Mutating a nanobody against a Streptococcus phage protein

The starting design was a 122-residue nanobody with no clearly defined position on its target, a phage protein from Streptococcus. All structures and binding effects described here were predicted by computer rather than measured in a laboratory.

Target sequence: MNKERAINLLDQLSSIIAGKEEEIGKEKTGKLQSALLVAKEDVASKEGVALESSLSRFVQIISKASLPGANLRFTDQERPVWEEFKALTEKAREDGQRGLHLTI

Starting nanobody: QVQLVESGGGMVQPGGSLRLSCAASGFTISDYMMSWVRRAPGKGPEWVSTILSITGGAYYADSVKGRFTISRDNAKNTLYLQMNSLKPEDTALYYCARLGYRGPGLREYDHWGQGTQVTVSS

This is the structural model for those sequences.
């Protein structure tokens, strides 16, 4: 996984979510910012399946916050950042699976 | 070094079509998210469209959905905006812009072209 790019996209997501506080409330904003900090730390410190599992959990947290009945909404301008991050995590998972299936 | 050069603007009647091009040099266009941004007379910049780096997925402002199509040709290192069903409110200077990875926030376009004028008038 390109870690510099992953951290940059997480920083962009943090800025987007900071701008949502009026919309989703201080408690939810704080919870999502905490999840972002954990994701950034794990990108910096973890590798392979451990990193993939952590980022999958992070993606689930954000996706759940944007379901019907929840208040997180990405604008059309913001959504590319979220979709690019999801694509990055999926690419990392696919690359790791190819490595696990290598045989001699 | 990094350069973005827009072309393909012009004058067109309402309902007409134009195709904008953005020739990129000094970097590989598929390594970055790329956007079209427009500036109408007397107004600030308005985001139009973004193409994702990894998947090539396309995203649009509500005002242009179904009428505009962003695309790229990686072999030519060129970004495109196909504009159909043009309206007078589409009149603007159109810029292509590269989303940089140097910091947080949506204000991280690190390189811009000089823009190409689109004028839609009856």
């Amino acid at each position: 996984m390109n870690k510099e790019r992953a951290i940059n996209l997480l920083d962009q997501l943090s800025s987007i979510i900071a701008g949502k506080e009026e919309e989703i409330g201080k408690e939810k904003t704080g919870k999502l910012q905490s999840a972002l900090l954990v994701a950034k730390e794990d990108v910096a410190s973890k590798e392979g399946v451990a990193l993939e599992s952590s980022l999958s959990r992070f993606v689930q947290i954000i996706s759940k916050a944007s379901l019907p009945g929840a208040n997180l909404r990405f604008t059309d301008q913001e959504r590319p950042v979220w979709e690019e991050f999801k694509a990055l995590t999926e690419k990392a998972r696919e690359d790791g699976q190819r490595g696990l299936h290598l045989t001699i | 070094q990094v350069q973005l050069v827009e072309s393909g603007g012009g004058m067109v009647q309402p309902g007409g079509s134009l195709r904008l091009s953005c020739a990129a040099s000094g970097f590989t266009i598929s390594d970055y998210m790329m956007s079209w941004v427009r500036r109408a007379p007397g107004k600030g910049p308005e985001w139009v469209s973004t193409i994702l780096s990894i998947t090539g997925g396309a995203y649009y402002a509500d005002s242009v959905k179904g009428r505009f199509t962003i695309s790229r040709d990686n072999a030519k290192n060129t970004l495109y905006l196909q504009m159909n069903s043009l309206k007078p409110e589409d009149t603007a200077l159109y810029y292509c812009a590269r989303l940089g990875y140097r910091g947080p926030g949506l204000r991280e376009y690190d390189h811009w072209g000089q823009g190409t004028q689109v004028t839609v008038s009856s």

Each round mutated the template, meaning the best design up to that point. Residues are numbered sequentially along each chain, not by an antibody scheme.

Round 1 changed Leu52 to Tyr in the nanobody's CDR2 loop and Gly103 to Glu in CDR3, and was predicted to be deleterious. Neither design could be placed reliably on the target, so contacts offered no explanation.

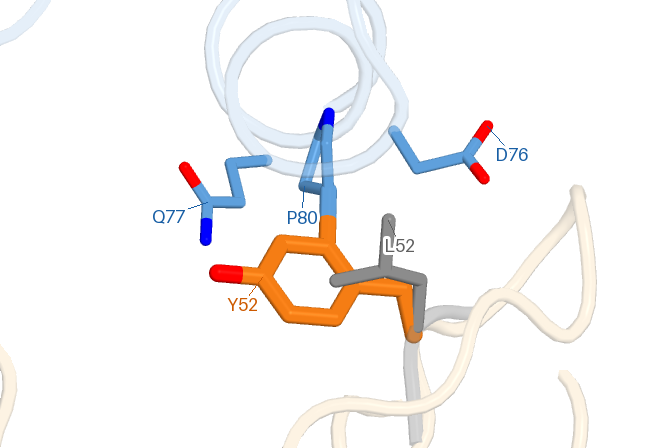
Leu52 to Tyr, overlaid with the old side chain gray, the new one orange and target Asp76, Gln77 and Pro80 blue. Dashes in these pictures mark polar contacts in a single prediction; the text goes by what most predictions agree on, which may be fewer bonds.

Round 2 combined Leu52 to Gly with Glu108 to Ala in CDR3, a pair predicted to be beneficial. The nanobody now took a defined position, with Gly52 grazing target Glu84 and Ala108 grazing target Gln12. Such light contacts suggested that removing unfavorable bulk or charge had helped, though this round could not separate the mutations. Both entered the template.

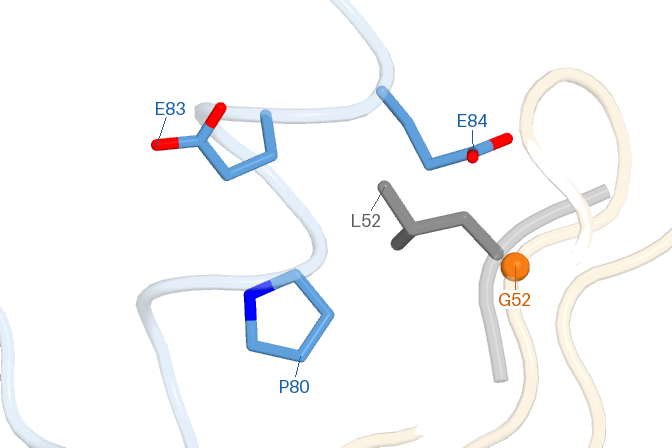
Leu52 to Gly, with target Pro80, Glu83 and Glu84.

In round 3, Gly100 to Gln in CDR3 was predicted to be neutral. Glutamine hydrogen-bonded to target Gln12, which glycine had only brushed. Neighboring Tyr101 gained hydrogen bonds to target Ser15 and Gln77 and contact with target Ile16, but left target Asn8, while binder Pro104 left target Ser15. Gains and losses apparently canceled, and the template kept glycine.

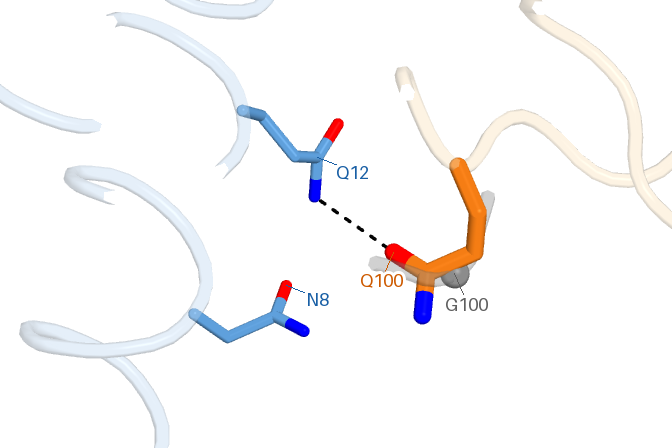
Gly100 to Gln, with target Asn8 and Gln12.

Ile54 to Ser in CDR2, round 4, was predicted to be deleterious. Isoleucine had rested against Glu84, Ala87 and Leu88 on a target helix, with a backbone hydrogen bond to that glutamate. With serine the placement became uncertain, probably because a small polar group could not cover this partly hydrophobic patch.

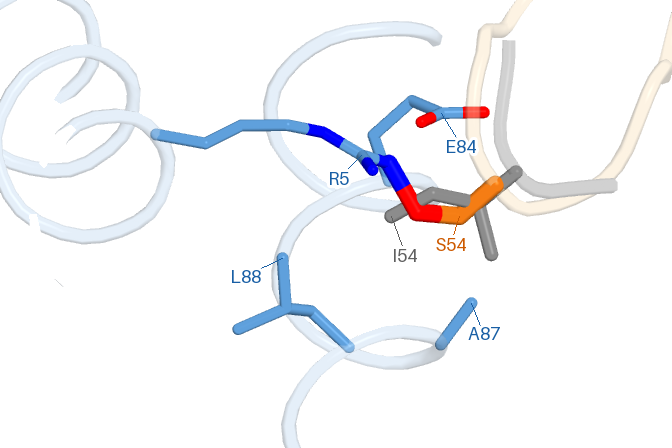
Ile54 to Ser, with target Arg5, Glu84, Ala87 and Leu88.

Round 5 paired Thr50 to Leu with Ser53 to Lys in CDR2, and the predicted effect was neutral. Thr50 had leaned on target Pro80, and Ser53 had hydrogen-bonded to target Arg5 and Glu84. The variant sat differently, with Leu50 against target Gln33, Ser34 and Leu37 and the Lys53 backbone bonded to target Glu41. The tie therefore said little about tolerance at the template's site, and neither mutation was kept.

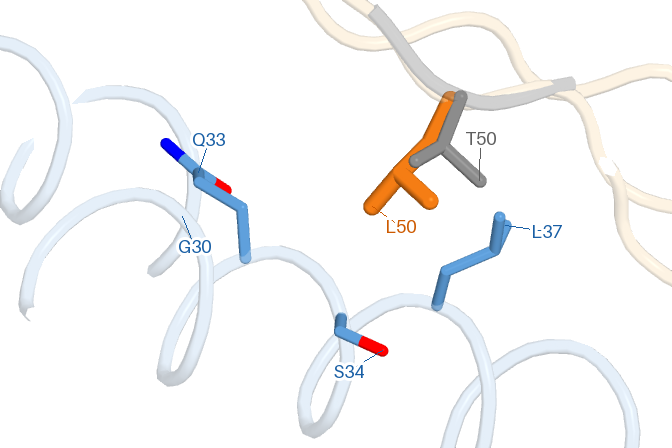
Thr50 to Leu, overlaid, with target Gln33, Ser34 and Leu37.

For round 6, Ser53 to His alone was predicted to be deleterious. The backbone hydrogen bond to target Glu84 survived, but serine's other hydrogen bonds were lost, and the ring merely lay against target Arg5. Histidine may have been too bulky to reproduce serine's geometry.

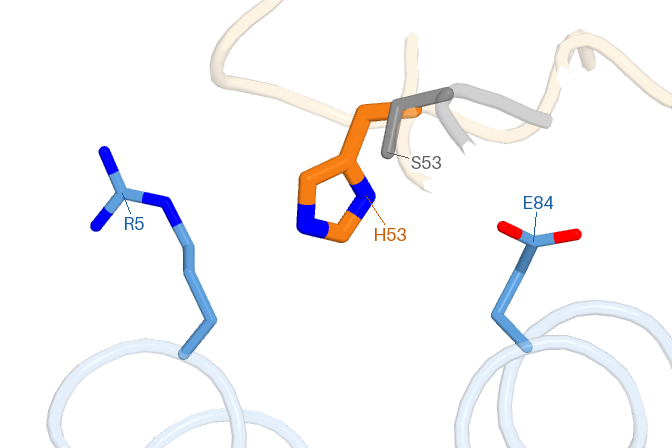
Ser53 to His, with target Arg5 and Glu84.

Round 7, Asp31 to Ile in CDR1 plus Tyr109 to Asn in CDR3, was predicted to be strongly deleterious. Asp31 had bonded to target Arg5 through its backbone, and Tyr109 had just reached target Gln77. The variant had no dependable placement, a loss those modest contacts did not readily explain.

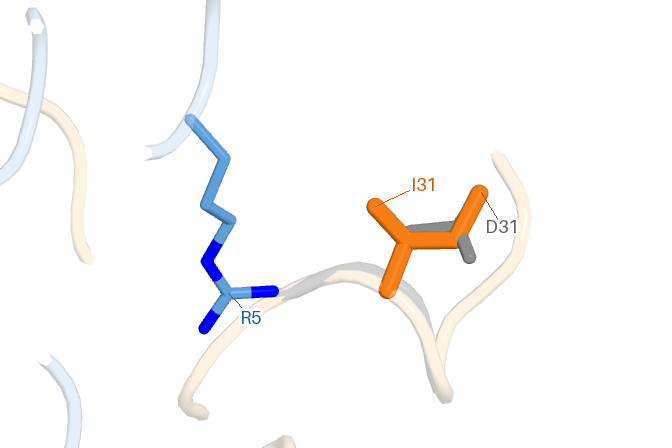
Asp31 to Ile, overlaid, with target Arg5.

In round 8, Met33 to Glu in CDR1 and Tyr59 to Met in CDR2 were together predicted to be deleterious. Met33 had nestled against target Pro80, Val81 and Glu84, and Tyr59 against target Pro80 and Glu83. The nanobody shifted, so that Glu33 formed a salt bridge with target Arg93, close to the like charge of target Glu52, while Met59 met target Arg93, Glu94 and Gln97. An acid plausibly suited the old hydrophobic and acidic patch poorly, but either mutation could have been responsible.

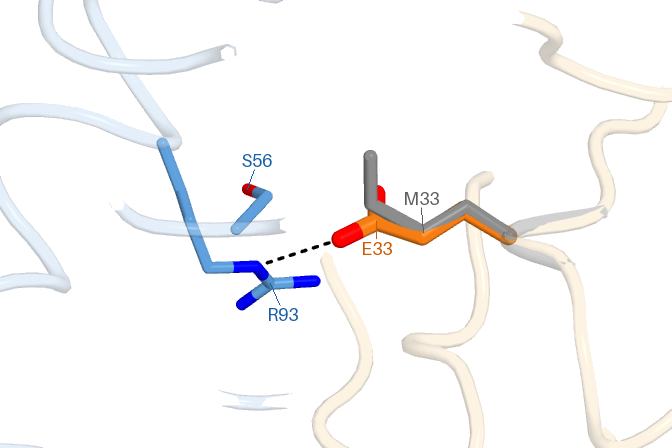
Met33 to Glu, overlaid, with target Ser56 and Arg93.

Round 9 brought Thr50 to Val and, in CDR3, Leu106 to Ser, with a strongly deleterious predicted effect. Thr50 had contacted target Pro80 and Leu106 had skimmed target Gln77, whereas the variant could not be positioned with confidence. Those contacts did not reveal whether the missing hydroxyl or the missing leucine mattered more.

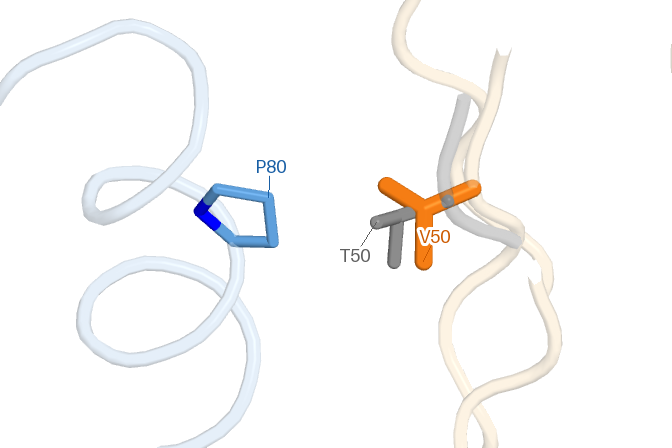
Thr50 to Val, with target Pro80.

Leu99 to Tyr in CDR3, round 10, was predicted to be beneficial. Leucine had simply rested on target Gln12. Tyrosine kept that contact, added a hydrogen bond to it and reached target Val81. The binder's Gly103 backbone also bonded to target Gln12, although its Pro104 lost contact with target Ser15. A longer aromatic side chain with a polar tip seemed to suit this mixed helical surface, and Tyr99 joined the template.

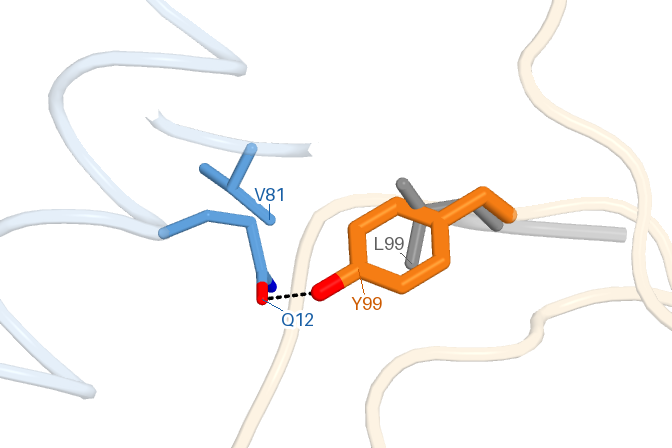
Leu99 to Tyr, with target Gln12 and Val81.

Round 11 coupled Ile54 to Gly with Tyr101 to Gln, and was predicted to be strongly deleterious. It removed both the isoleucine lying on target Ala87 and Leu88 and the CDR3 ring lying on target Asn8. No reliable arrangement remained, perhaps because two loops lost packing at once.

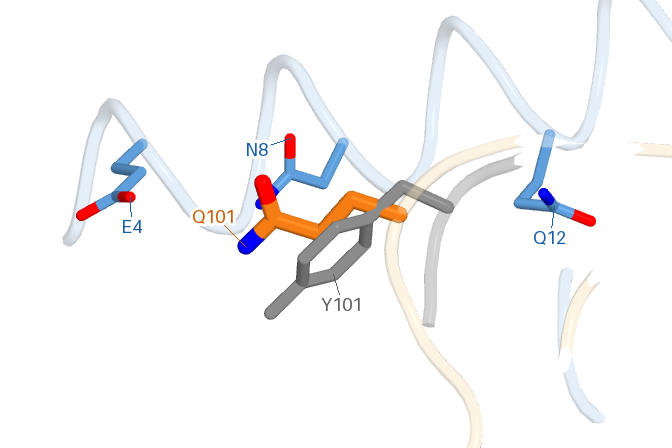
Tyr101 to Gln, overlaid, with target Glu4, Asn8 and Gln12.

In round 12, Ser53 to Arg was predicted to be strongly deleterious. Serine had hydrogen-bonded to target Arg5 and, through its backbone, to target Glu84. With arginine the nanobody's position became unclear. A long, positive side chain would be expected to crowd this spot and repel the target's arginine.

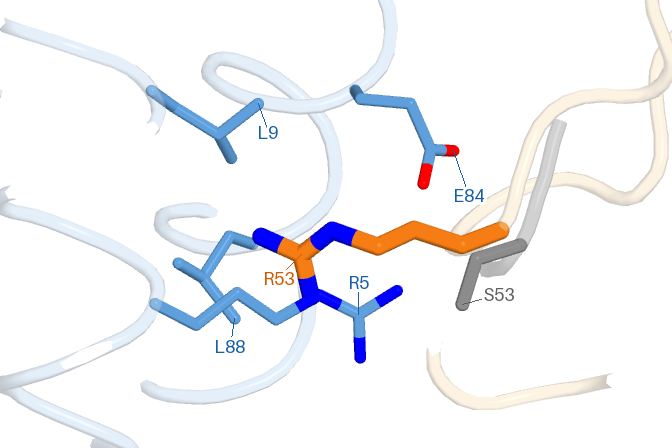
Ser53 to Arg, overlaid, with target Arg5, Leu9, Glu84 and Leu88.

Round 13 changed Ile54 to Tyr, for a deleterious predicted effect. The backbone bond to target Glu84 held, but packing against target Glu84, Ala87 and Leu88 disappeared, as did the hydrogen bond from binder Tyr99 to target Gln12. The large, flat ring apparently fitted less well than branched isoleucine.

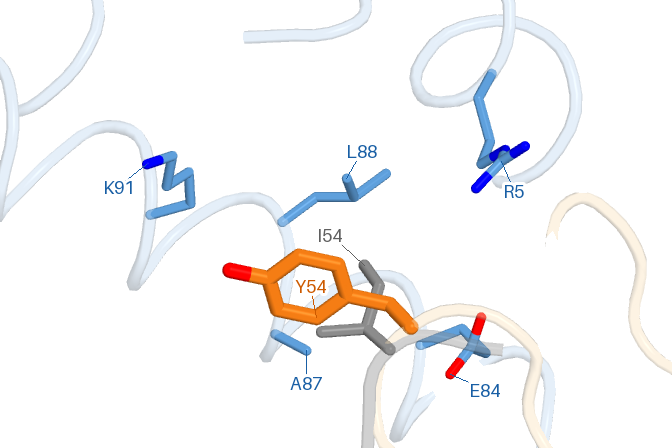
Ile54 to Tyr, with target Glu84, Ala87, Leu88 and Lys91.

Tyr99 to Asn and Tyr109 to Lys, made together in round 14, were predicted to be deleterious. Neither new residue kept a consistent hold on the target, and binder Gly103 lost its bond to target Gln12. Tyr99 had bridged target Gln12 and Val81 while Tyr109 only brushed target Gln77, making position 99 the likelier, though unproven, cause.

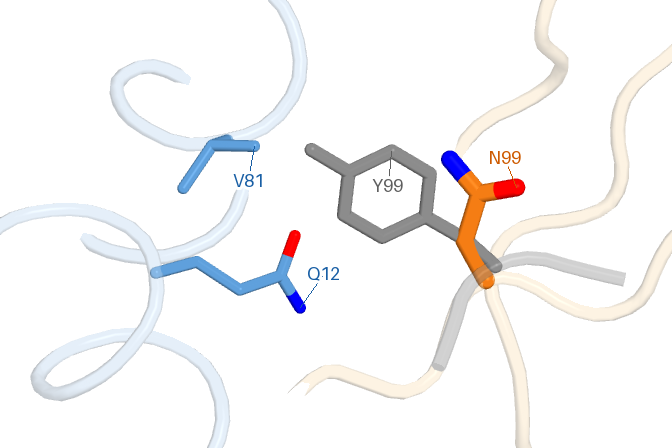
Tyr99 to Asn, with target Gln12 and Val81.

Round 15 joined Ser53 to Arg with Ala108 to Gln, a combination predicted to be strongly deleterious. Serine's hydrogen bonds and alanine's light contact with target Gln12 gave way to an uncertain placement. Arg53 alone had done much the same, so little could be learned about Gln108.

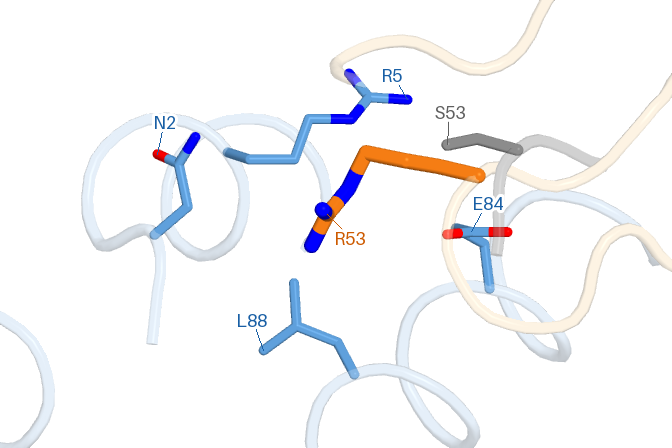
Ser53 to Arg, with target Asn2, Arg5, Glu84 and Leu88.

For Ile54 to Lys in round 16, the predicted effect was strongly deleterious. Lysine made no lasting contact where isoleucine had covered target Glu84, Ala87 and Leu88. Burying a charge against those hydrophobic residues was probably costly, despite the nearby glutamate.

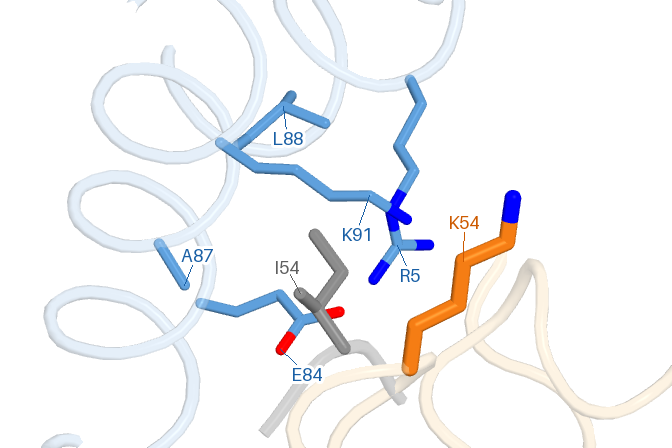
Ile54 to Lys, with target Arg5, Glu84, Ala87, Leu88 and Lys91.

Round 17, Gly52 to Tyr with Ser53 to Glu, was predicted to be strongly deleterious. Both old residues had sat beside target Glu84, and the variant found no convincing position. Two larger neighbors may have overcrowded the loop, or the new acid may have repelled that glutamate.

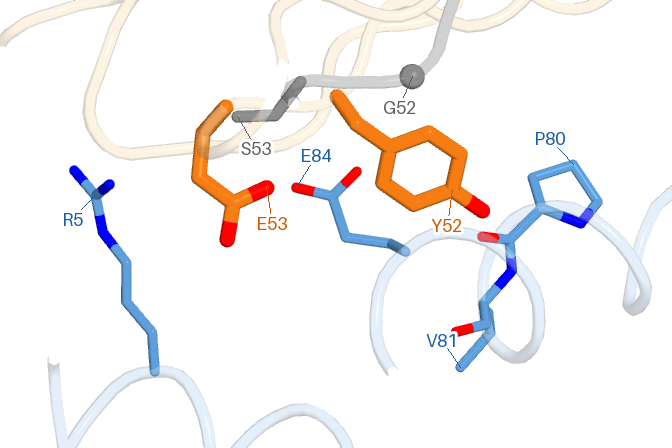
Gly52 to Tyr and Ser53 to Glu, with target Arg5, Pro80, Val81 and Glu84.

In round 18, Ser53 to Asp was predicted to be neutral. Aspartate lay against target Arg5 and formed a salt bridge with it, but lost the backbone bond to target Glu84 and brought a like charge near it. Binder Thr55 and Tyr59 gained contacts with target Glu84, and binder Gly105 with target Gln77, while framework Lys65 lost its salt bridge to target Asp76. The trade appeared even, and serine stayed.

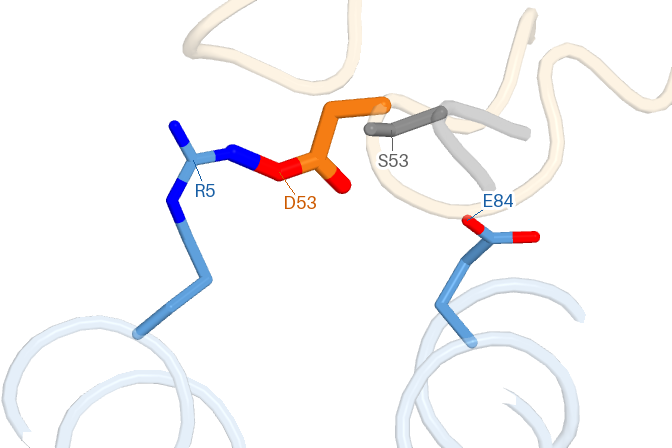
Ser53 to Asp, with target Arg5 and Glu84.

Round 19 changed Gly52 to Leu and was predicted to be beneficial. Where glycine had grazed target Glu84, leucine settled against target Pro80 and Glu83, probably filling space along the helix. It entered the template, restoring the starting residue and suggesting that the gain in round 2 had come from Glu108 to Ala.

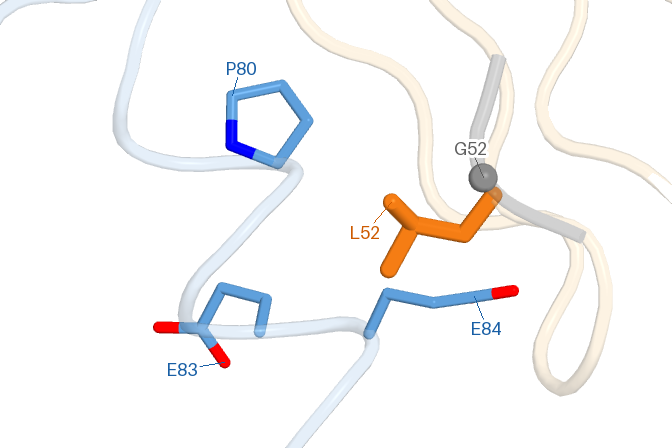
Gly52 to Leu, with target Pro80, Glu83 and Glu84.

That design was the best overall. It differed from the start only by Leu99 to Tyr and Glu108 to Ala, yet ranked far higher and had a confidently predicted interface.

Final nanobody: QVQLVESGGGMVQPGGSLRLSCAASGFTISDYMMSWVRRAPGKGPEWVSTILSITGGAYYADSVKGRFTISRDNAKNTLYLQMNSLKPEDTALYYCARYGYRGPGLRAYDHWGQGTQVTVSS

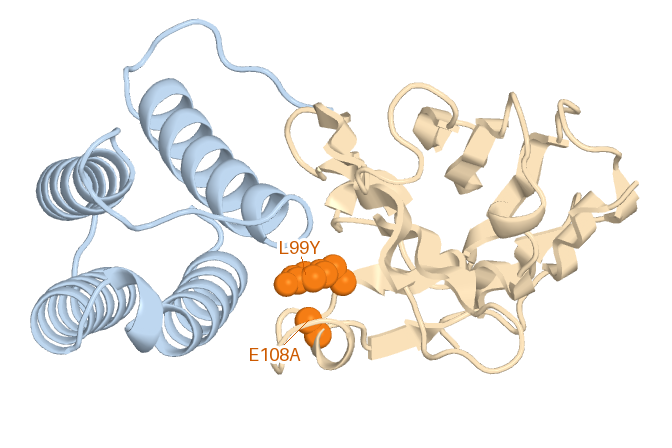
The whole final complex, with the target pale blue, the nanobody pale orange and its Tyr99 and Ala108 side chains as orange spheres.

Against this target, the predictions favored hydrophobic coverage of the helix running through its Pro80 to Leu88. Binder Met33, Thr50, Leu52 and Tyr59 gathered around that proline, and branched Ile54 covered target Ala87 and Leu88. At binder position 53 they favored a short polar side chain, serine or aspartate, able to engage target Arg5. In CDR3 they favored Tyr99 spanning target Gln12 and Val81, supported by the Tyr101 ring and backbone hydrogen bonds from Tyr101 and Gly103, and probably a small, uncharged residue at 108. Framework Trp47 and Lys65 held the edge at target Asp76.

The predictions argued against histidine or arginine at binder position 53, and against serine, tyrosine or lysine at 54. Tyrosine at 52 and replacements for Asp31, Met33, Tyr59, Tyr101 and Leu106 also looked risky, although those were tested only alongside other mutations.